Q: The target is the exodeoxyribonuclease 7 small subunit from Advenella: MTENAKTDTVALPDQFEAALGELESIVTQMEDNSMSLEASIAAYERGVRLARVCQDKLDTAEQQISVLRNNMLVPLGETGSSES

The starting antibody Fv, numbered sequentially along each chain, is: VH: QVQLVESGGGVVRPGRSLRLSCAASGFTFSKYGFNWVRQAPGKGLEWVAYINSDGSKKYYRDSVKGRFTISRDDSKNTLYLQMNSLRTEDTAVYYCARNALGGFFLDFINTTIKVWGLGTTVTVSS VL: DIVMTQSPLSLSVTPGEPASISCRSSQSLLDIDFFTDVDWYLQKPGHSPQLLIYLDSVRASGVPDRFSGSGSGTEYTLKISRVEAEDVGVYYCMQNSPYSRTFGQGTKLEIK

Predicted starting complex, target first:
């Protein structure tokens, strides 16, 4: 009896690059059209979870970049006096 | 910065109504699902209601079903909780809470709560 | 409704020592919905809850690596490898099904 992928899997990666790398590998495997139906379902399920990690890390990075740009631009805004 | 600010709490007698509001800023409101979560004095967290990103799905804990209505007004970036027929056991701090991820395809799948407001206090007493 | 039962309900820990909090669901979350997971929250005294762990084991942004989550089915665990003074508060697990979300009762962590 084959266990569910969730019970057999290693924990999801915490880092964007690792999550994206694994997601890309899964997509490549599915494109090769060599997987059984059960393996394809498991790959899809894990891929969705990896995409959630990737999306969360991108959203976080976008917010951090916005804060950095604002901090960097405040001194420039003073010198430029052009506003807004 | 992403921010949620609740208002509309107060002291009311049993059987009365209140409407809570949650003003959102710092993100695209229409891309996200939202929750109300409450916490009675000295007690743990209790999920109350959920509304998905396009408002087509709403879910409630059993004890408030038929009395509370969650709604959203995307033009005002505001989430609401209409609380009717209030009971003493509804006394709590009510938090507005946003899901971690937006987008139609992931909205139903992603029910993780990430962004919390400061809460507004509702006291129901005679 | 899925009941989430936390153990212990209270912890008193010497700084630098590990801590472990378990959460048991009344039925296997694998049987509920393909995407149903356990999330973990910390509510520090006087504050709103904050997300620590999602998808059973993924740390939220800014969460130190001394926090880890694991589990599957009915048994889920949050571990803190070395407790620090800032870790004081109440920890909650939550199952995040799209139809009904339920929190555990909470585990109060205090410094000894």

A: All structures and outcomes here come from computational prediction, not measurement.

Q: What happens with heavy chain (HC) Asn110 to Glu, plus light chain (LC) Leu30 to His and Ser57 to Leu?

A: HC Asn110 grazes the target's Arg52, LC Leu30 rests against its Lys6, and LC Ser57 brushes its Ala11 and Leu12. The mutant underperforms in silico. No reliable pose emerges to explain why, and the start remains the parent sequence.

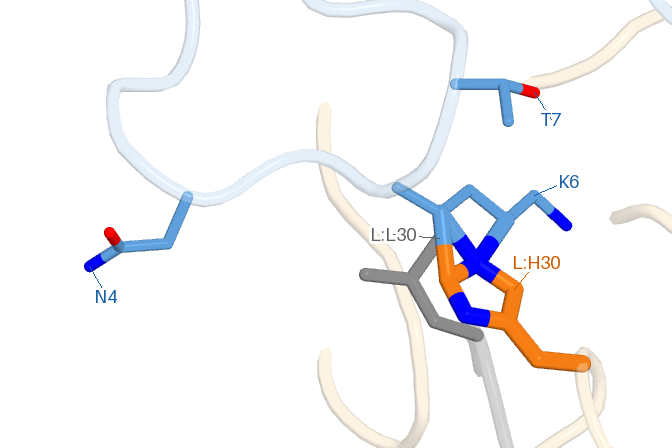
LC Leu30 to His, with the old side chain gray, the new one orange, and target Asn4, Lys6 and Thr7 blue. Each close-up shows one of several predicted models, with close polar atoms joined by dashes; the text goes by what most predictions agree on, which may be fewer bonds.

Q: What about HC Gly103 to Pro?

A: This CDR-H3 glycine has no lasting target contact. The substitution is predicted to be advantageous and enters the parent sequence. Proline packs against target Ala51 and Arg52, while HC Tyr32 gains contacts with target Asp59 and Gln63, and HC Leu106 with target Val48. The ring probably adds nonpolar surface and steadies the loop.

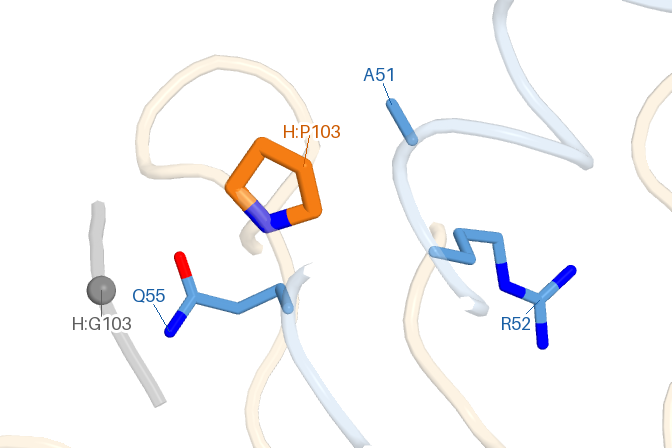
HC Gly103 to Pro near target Ala51, Arg52 and Gln55, with the old binder overlaid on the new pose.

Q: And HC Ala100 to Tyr, Gly102 to Trp and Lys114 to Tyr?

A: In CDR-H3, the alanine skims target Asp56 and the glycine target Gln55. The lysine forms a salt bridge with target Asp56 and a hydrogen bond with Thr60. This mutant underperforms badly in silico and has no dependable pose. Crowding or the lost charge pair could be responsible.

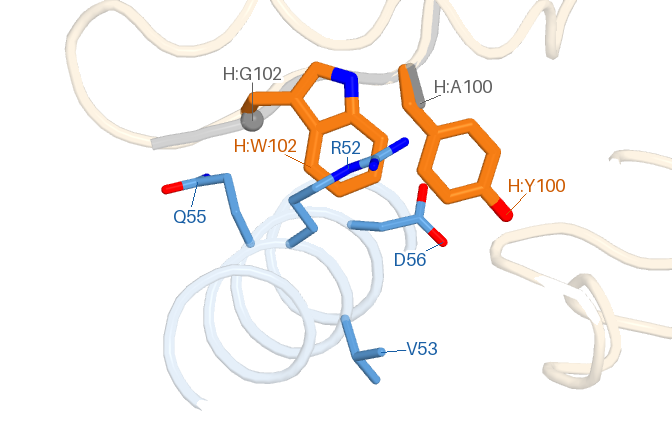
HC Gly102 to Trp and Ala100 to Tyr, overlaid on the earlier pose near target Arg52, Gln55 and Asp56.

Q: How about HC Tyr32 to His, with LC Phe35 to Trp and Leu55 to Asp?

A: The CDR-H1 tyrosine hydrogen-bonds to target Asp59 and Gln63, and the CDR-L1 phenylalanine meets target Val48. The CDR-L2 leucine nestles against target Leu12, Arg49 and Arg52. The combination is predicted to be very damaging. It cannot be placed confidently, though putting a charge where leucine packs may be costly.

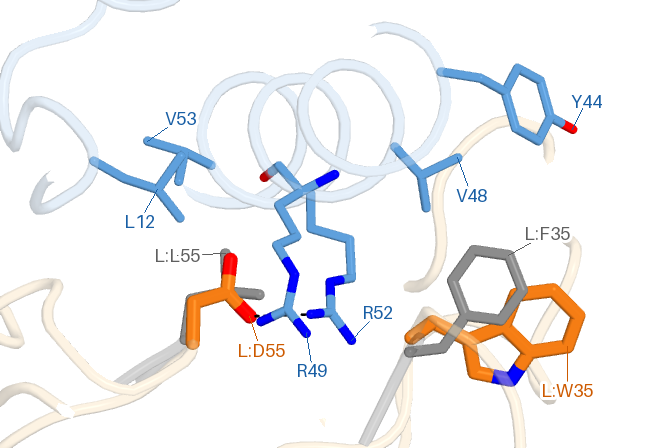
LC Leu55 to Asp and Phe35 to Trp, with target Leu12, Val48, Arg49 and Arg52.

Q: What comes of HC Leu101 to Trp and Phe105 to Leu, with LC Val58 to Ile?

A: HC Leu101 lies against target Gln55 and Asp59, HC Phe105 has no stable contact, and LC Val58 touches target Leu12 and Val53. The mutant falls far below the parent sequence in silico. Tryptophan meets target Arg52 and Gln55, leucine reaches target Val48, and isoleucine adds target Asp14. However, HC Tyr32 loses target Asp59 and Gln63, which may outweigh those gains.

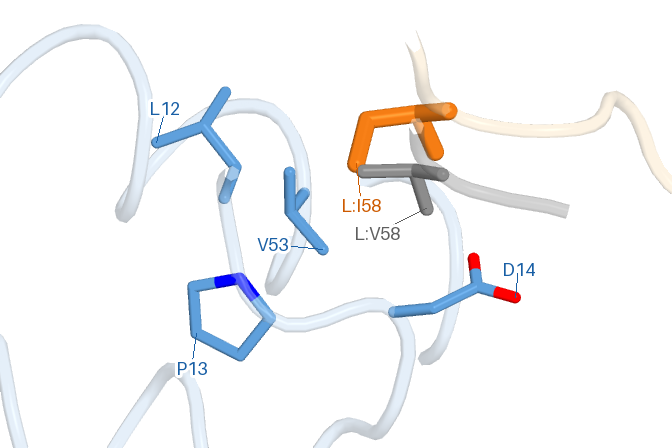
LC Val58 to Ile beside target Leu12, Pro13, Asp14 and Val53.

Q: And HC Tyr32 to Asn, Ala100 to Gly and Thr111 to Val?

A: The tyrosine bonds to target Asp59 and Gln63, while the alanine and threonine graze target Asp56 and Arg52, respectively. The set is predicted to be damaging. Valine keeps its glancing contact, but asparagine and glycine hold nothing, and HC Lys114 loses target Thr60. The shorter residues probably cannot reach across.

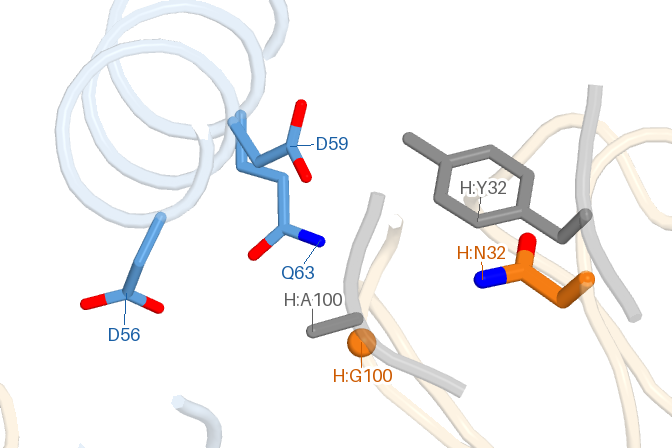
HC Tyr32 to Asn and Ala100 to Gly, with target Asp56, Asp59 and Gln63.

Q: What about LC Asp37 to Tyr, Leu55 to Asp and Arg59 to Glu?

A: LC Asp37 pairs with target Arg52, and LC Arg59 with target Asp14. The leucine sits against target Leu12, Arg49 and Arg52. This mutant underperforms severely in silico, with no trustworthy pose. Removing two salt bridges and placing an acid near target Asp14 plausibly compounds the lost packing.

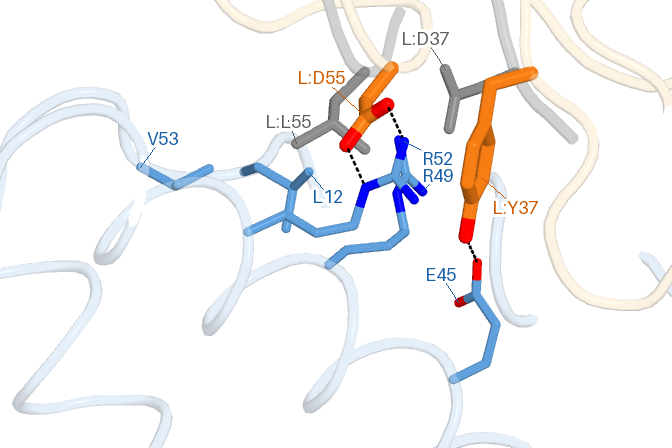
LC Leu55 to Asp and Asp37 to Tyr, with target Leu12, Glu45, Arg49 and Arg52.

Q: How do HC Pro103 to Gly and Thr111 to Pro fare with LC Asp31 to Glu?

A: HC Pro103 covers target Ala51 and Arg52, HC Thr111 brushes that arginine, and LC Asp31 has no regular partner. The predicted damage is large. Glycine and glutamate make no lasting contact, the new proline only skims target Arg52, and HC Tyr32, Arg98 and Leu101 lose contacts with target Asp59. Undoing the earlier proline substitution likely contributes.

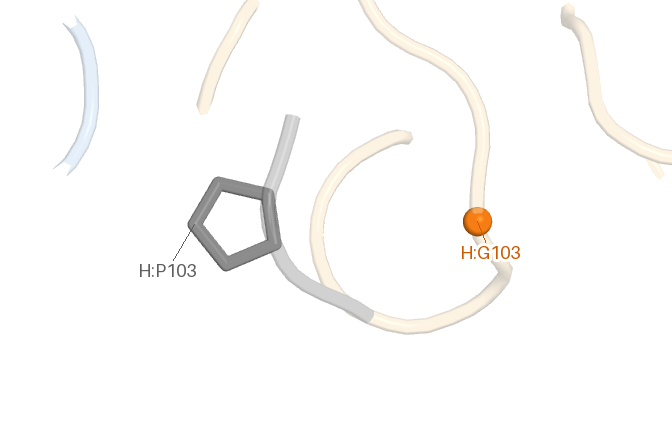
HC Pro103 to Gly, with the old binder overlaid on the new pose and no target residue near enough to draw.

Q: What does LC Val58 to Phe do alone?

A: This CDR-L2 valine leans on target Leu12 and Val53. The mutant underperforms in silico. Phenylalanine keeps both contacts and adds target Pro13, but LC Leu55 loses target Leu12, suggesting that the larger ring disturbs neighboring packing.

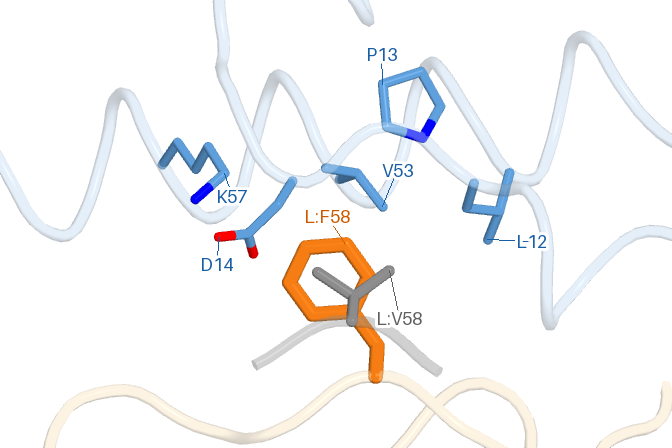
LC Val58 to Phe among target Leu12, Pro13, Asp14, Val53 and Lys57.

Q: And HC Ile109 to Tyr and Thr112 to Trp, with LC Tyr54 to Val?

A: The isoleucine grazes target Arg52, and the threonine hydrogen-bonds to it. LC Tyr54, in the framework, packs against and bonds to target Asp56. These substitutions are predicted to be damaging. The new tyrosine brushes target Tyr44 and tryptophan covers target Arg52 and Asp56, but valine holds nothing. Lost hydrogen bonds, including HC Tyr32's to target Gln63, may outweigh the contacts gained.

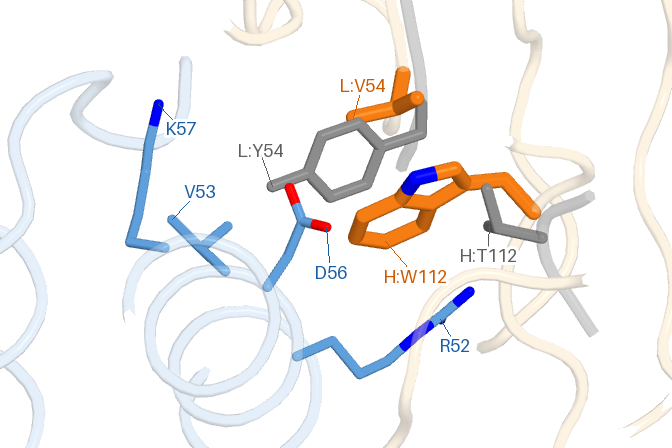
HC Thr112 to Trp and LC Tyr54 to Val, with target Arg52, Val53, Asp56 and Lys57.

Q: What about HC Leu101 to Lys and Pro103 to Leu, with LC Phe34 to Leu?

A: HC Leu101 touches target Gln55 and Asp59, and HC Pro103 target Ala51 and Arg52. LC Phe34 meets target Tyr44 and Glu45, with a backbone bond to Arg49. The set is predicted to be tolerated, without gain, so the parent sequence stays. Both HC replacements keep those partners, which may explain the tie, while LC Leu34 rests on target Ile41 and Glu45.

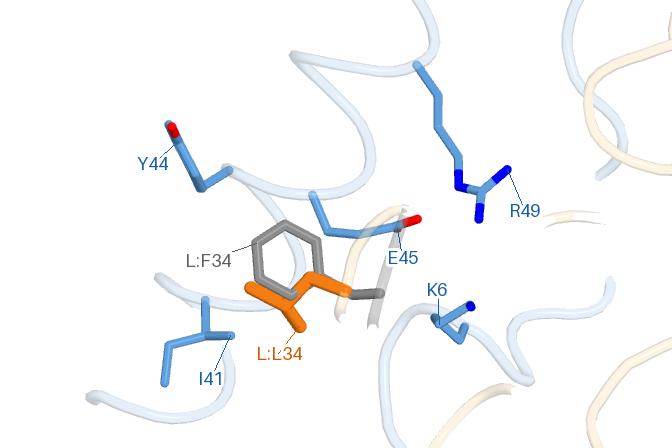
LC Phe34 to Leu near target Ile41, Tyr44, Glu45 and Arg49.

Q: How about HC Thr28 to Ile and Ala100 to Phe, with LC Leu55 to Phe?

A: The threonine has no stable contact, the alanine skims target Asp56, and the leucine meets target Leu12, Arg49 and Arg52. In silico, the mutant underperforms by a wide margin. Isoleucine stays unengaged, HC Phe100 presses on target Asp56, and LC Phe55 adds target Val53. HC Tyr32 loses both partners, perhaps because the added bulk shifts the binder.

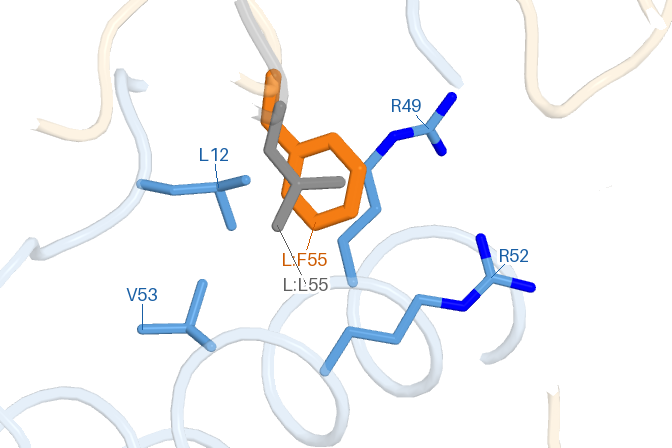
LC Leu55 to Phe with target Leu12, Arg49, Arg52 and Val53.

Q: And LC Leu55 to Tyr by itself?

A: The leucine again starts against target Leu12, Arg49 and Arg52. This single substitution is predicted to be highly damaging. No reliable pose results, but the site may be too snug for an aromatic ring.

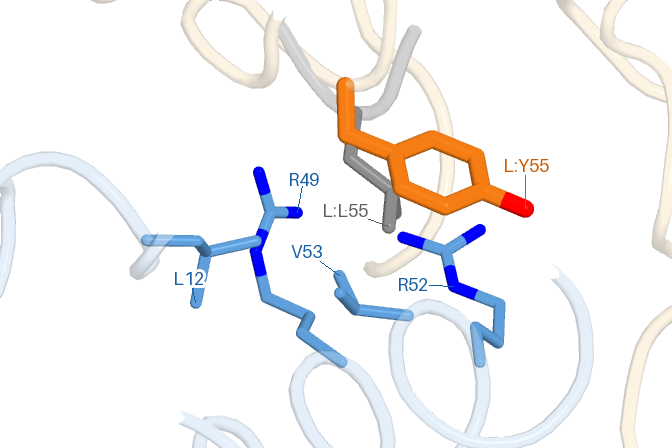
LC Leu55 to Tyr with target Leu12, Arg49, Arg52 and Val53.

Q: What happens with HC Phe105 to Met, plus LC Phe35 to Val and Asp56 to Glu?

A: Only LC Phe35 has a persistent contact, with target Val48. The mutant outperforms in silico and becomes the parent sequence. LC Val35 bonds through its backbone to target Arg52, LC Glu56 forms a salt bridge with target Arg49, and methionine stays unengaged. Glutamate's longer reach may help, though no substitution is isolated.

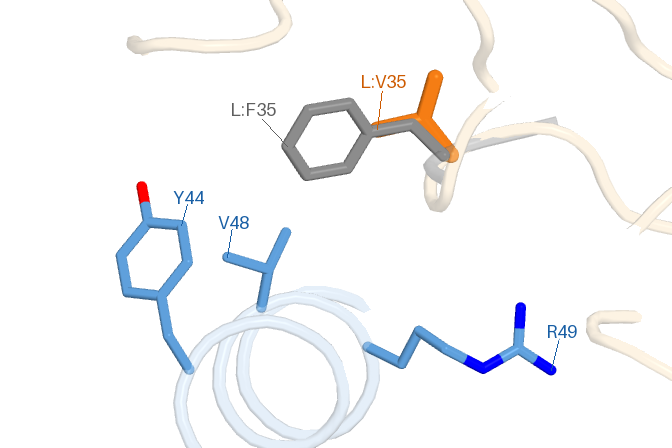
LC Phe35 to Val near target Tyr44, Val48 and Arg49.

Q: What about HC Leu101 to Gly and Pro103 to Leu, with LC Glu56 to Asp?

A: The leucine contacts target Gln55 and Asp59, the proline target Ala51 and Arg52, and the glutamate target Arg49. Heavy damage is predicted. Glycine makes only a backbone bond to target Gln55, the new leucine merely grazes the helix, and aspartate loses the salt bridge. Since HC Leu103 is tolerated in another combination, the two shortened residues are plausible causes.

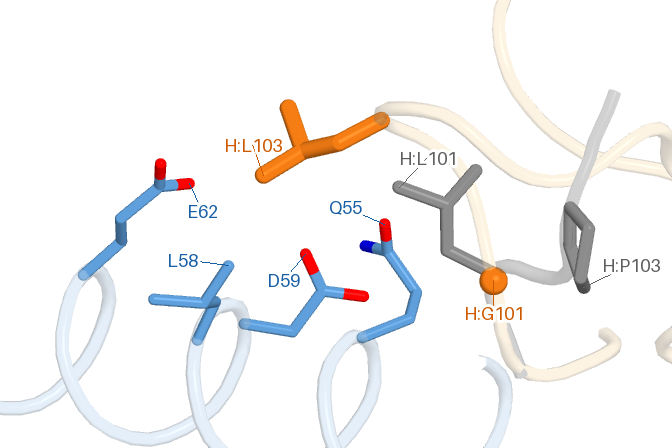
HC Pro103 to Leu and Leu101 to Gly near target Gln55, Leu58, Asp59 and Glu62, with the old binder overlaid on the new pose.

Q: And HC Gly26 to Thr and Phe108 to Gly, with LC Leu30 to Asp?

A: HC Gly26 brushes target Gln63, and the other two now lack regular contacts. The set is predicted to be advantageous and joins the parent sequence. LC Asp30 forms a salt bridge with target Lys6, while neither new HC residue engages. HC Tyr32 regains target Gln63, and LC Ser61 bonds to target Gln64. The charge pair is a plausible contributor, but its share is unknown.

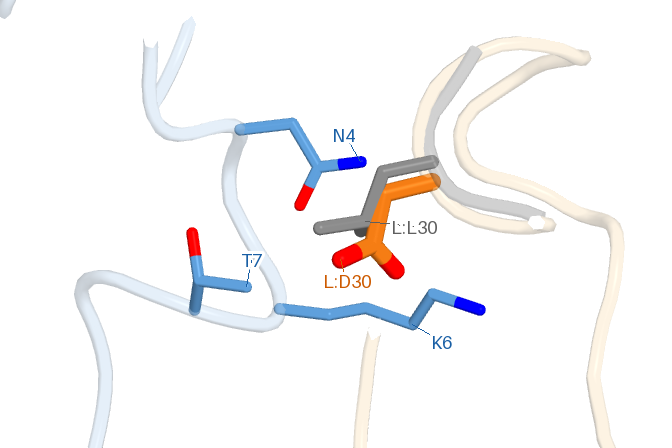
LC Leu30 to Asp near target Asn4, Lys6 and Thr7, with the old binder overlaid on the new pose.

Q: How about HC Pro103 to Glu and Met105 to Gln, with LC Leu55 to Gly?

A: The proline covers target Ala51 and Arg52, the methionine now meets target Val48, and the leucine touches target Leu12, Arg49 and Arg52. This mutant underperforms sharply in silico. All three replacements make only glancing contacts, and HC Thr112 loses its bond to target Arg52. Lost nonpolar packing is the likely cause.

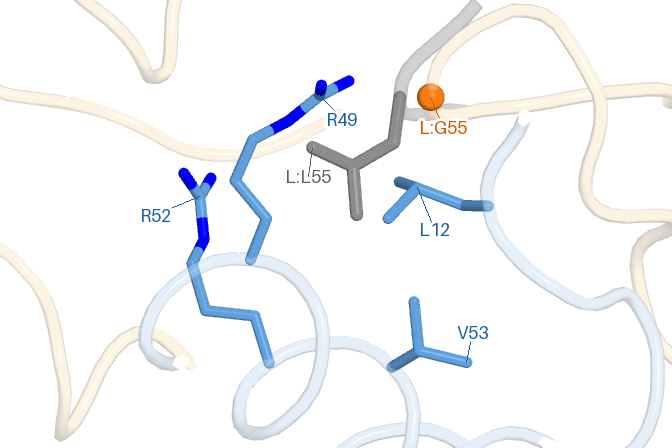
LC Leu55 to Gly with target Leu12, Arg49, Arg52 and Val53.

Q: Which design comes out best overall?

A: It carries HC Gly26 to Thr, Gly103 to Pro, Phe105 to Met and Phe108 to Gly, with LC Leu30 to Asp, Phe35 to Val and Asp56 to Glu. It far outperforms the start in silico, and its predicted interface is moderately confident.

Its sequence is: VH: QVQLVESGGGVVRPGRSLRLSCAASTFTFSKYGFNWVRQAPGKGLEWVAYINSDGSKKYYRDSVKGRFTISRDDSKNTLYLQMNSLRTEDTAVYYCARNALGPFMLDGINTTIKVWGLGTTVTVSS VL: DIVMTQSPLSLSVTPGEPASISCRSSQSLDDIDFVTDVDWYLQKPGHSPQLLIYLESVRASGVPDRFSGSGSGTEYTLKISRVEAEDVGVYYCMQNSPYSRTFGQGTKLEIK

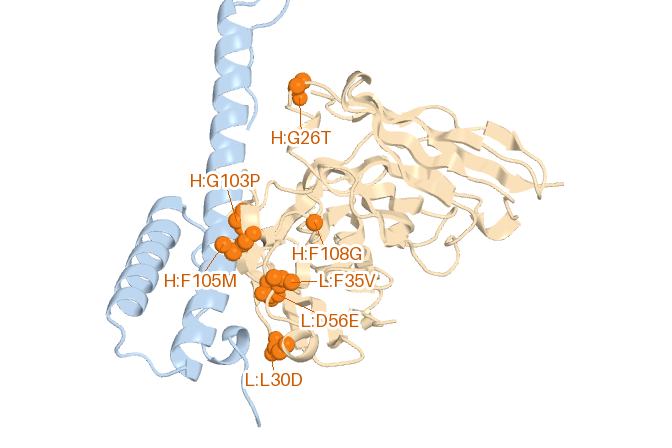
The final complex, with the target pale blue, the binder pale orange, and side chains that differ from the start as orange spheres.

Q: What does this target want from a binder?

A: The predictions favor matched charges: acidic LC Asp30, Asp37 and Glu56 facing target Lys6, Arg52 and Arg49, respectively, and basic HC Lys114 and LC Arg59 facing target Asp56 and Asp14. They also favor hydrogen bonds from HC Tyr32 to target Asp59 and Gln63, HC Thr112 to target Arg52, and LC Tyr54 to target Asp56.

For packing, they favor moderately sized nonpolar side chains: HC Pro103 against target Ala51 and Arg52, HC Met105 and Leu106 over target Val48, LC Leu55 against target Leu12 and the two arginines, and LC Val58 beside target Val53. At HC 101, either leucine or lysine appears able to span target Gln55 and Asp59.

Single substitutions argue against aromatic rings at LC 55 and 58. Combined substitutions argue, less directly, against breaking salt bridges or trimming packing residues to glycine, and against adding bulk that pulls HC Tyr32 away from the target.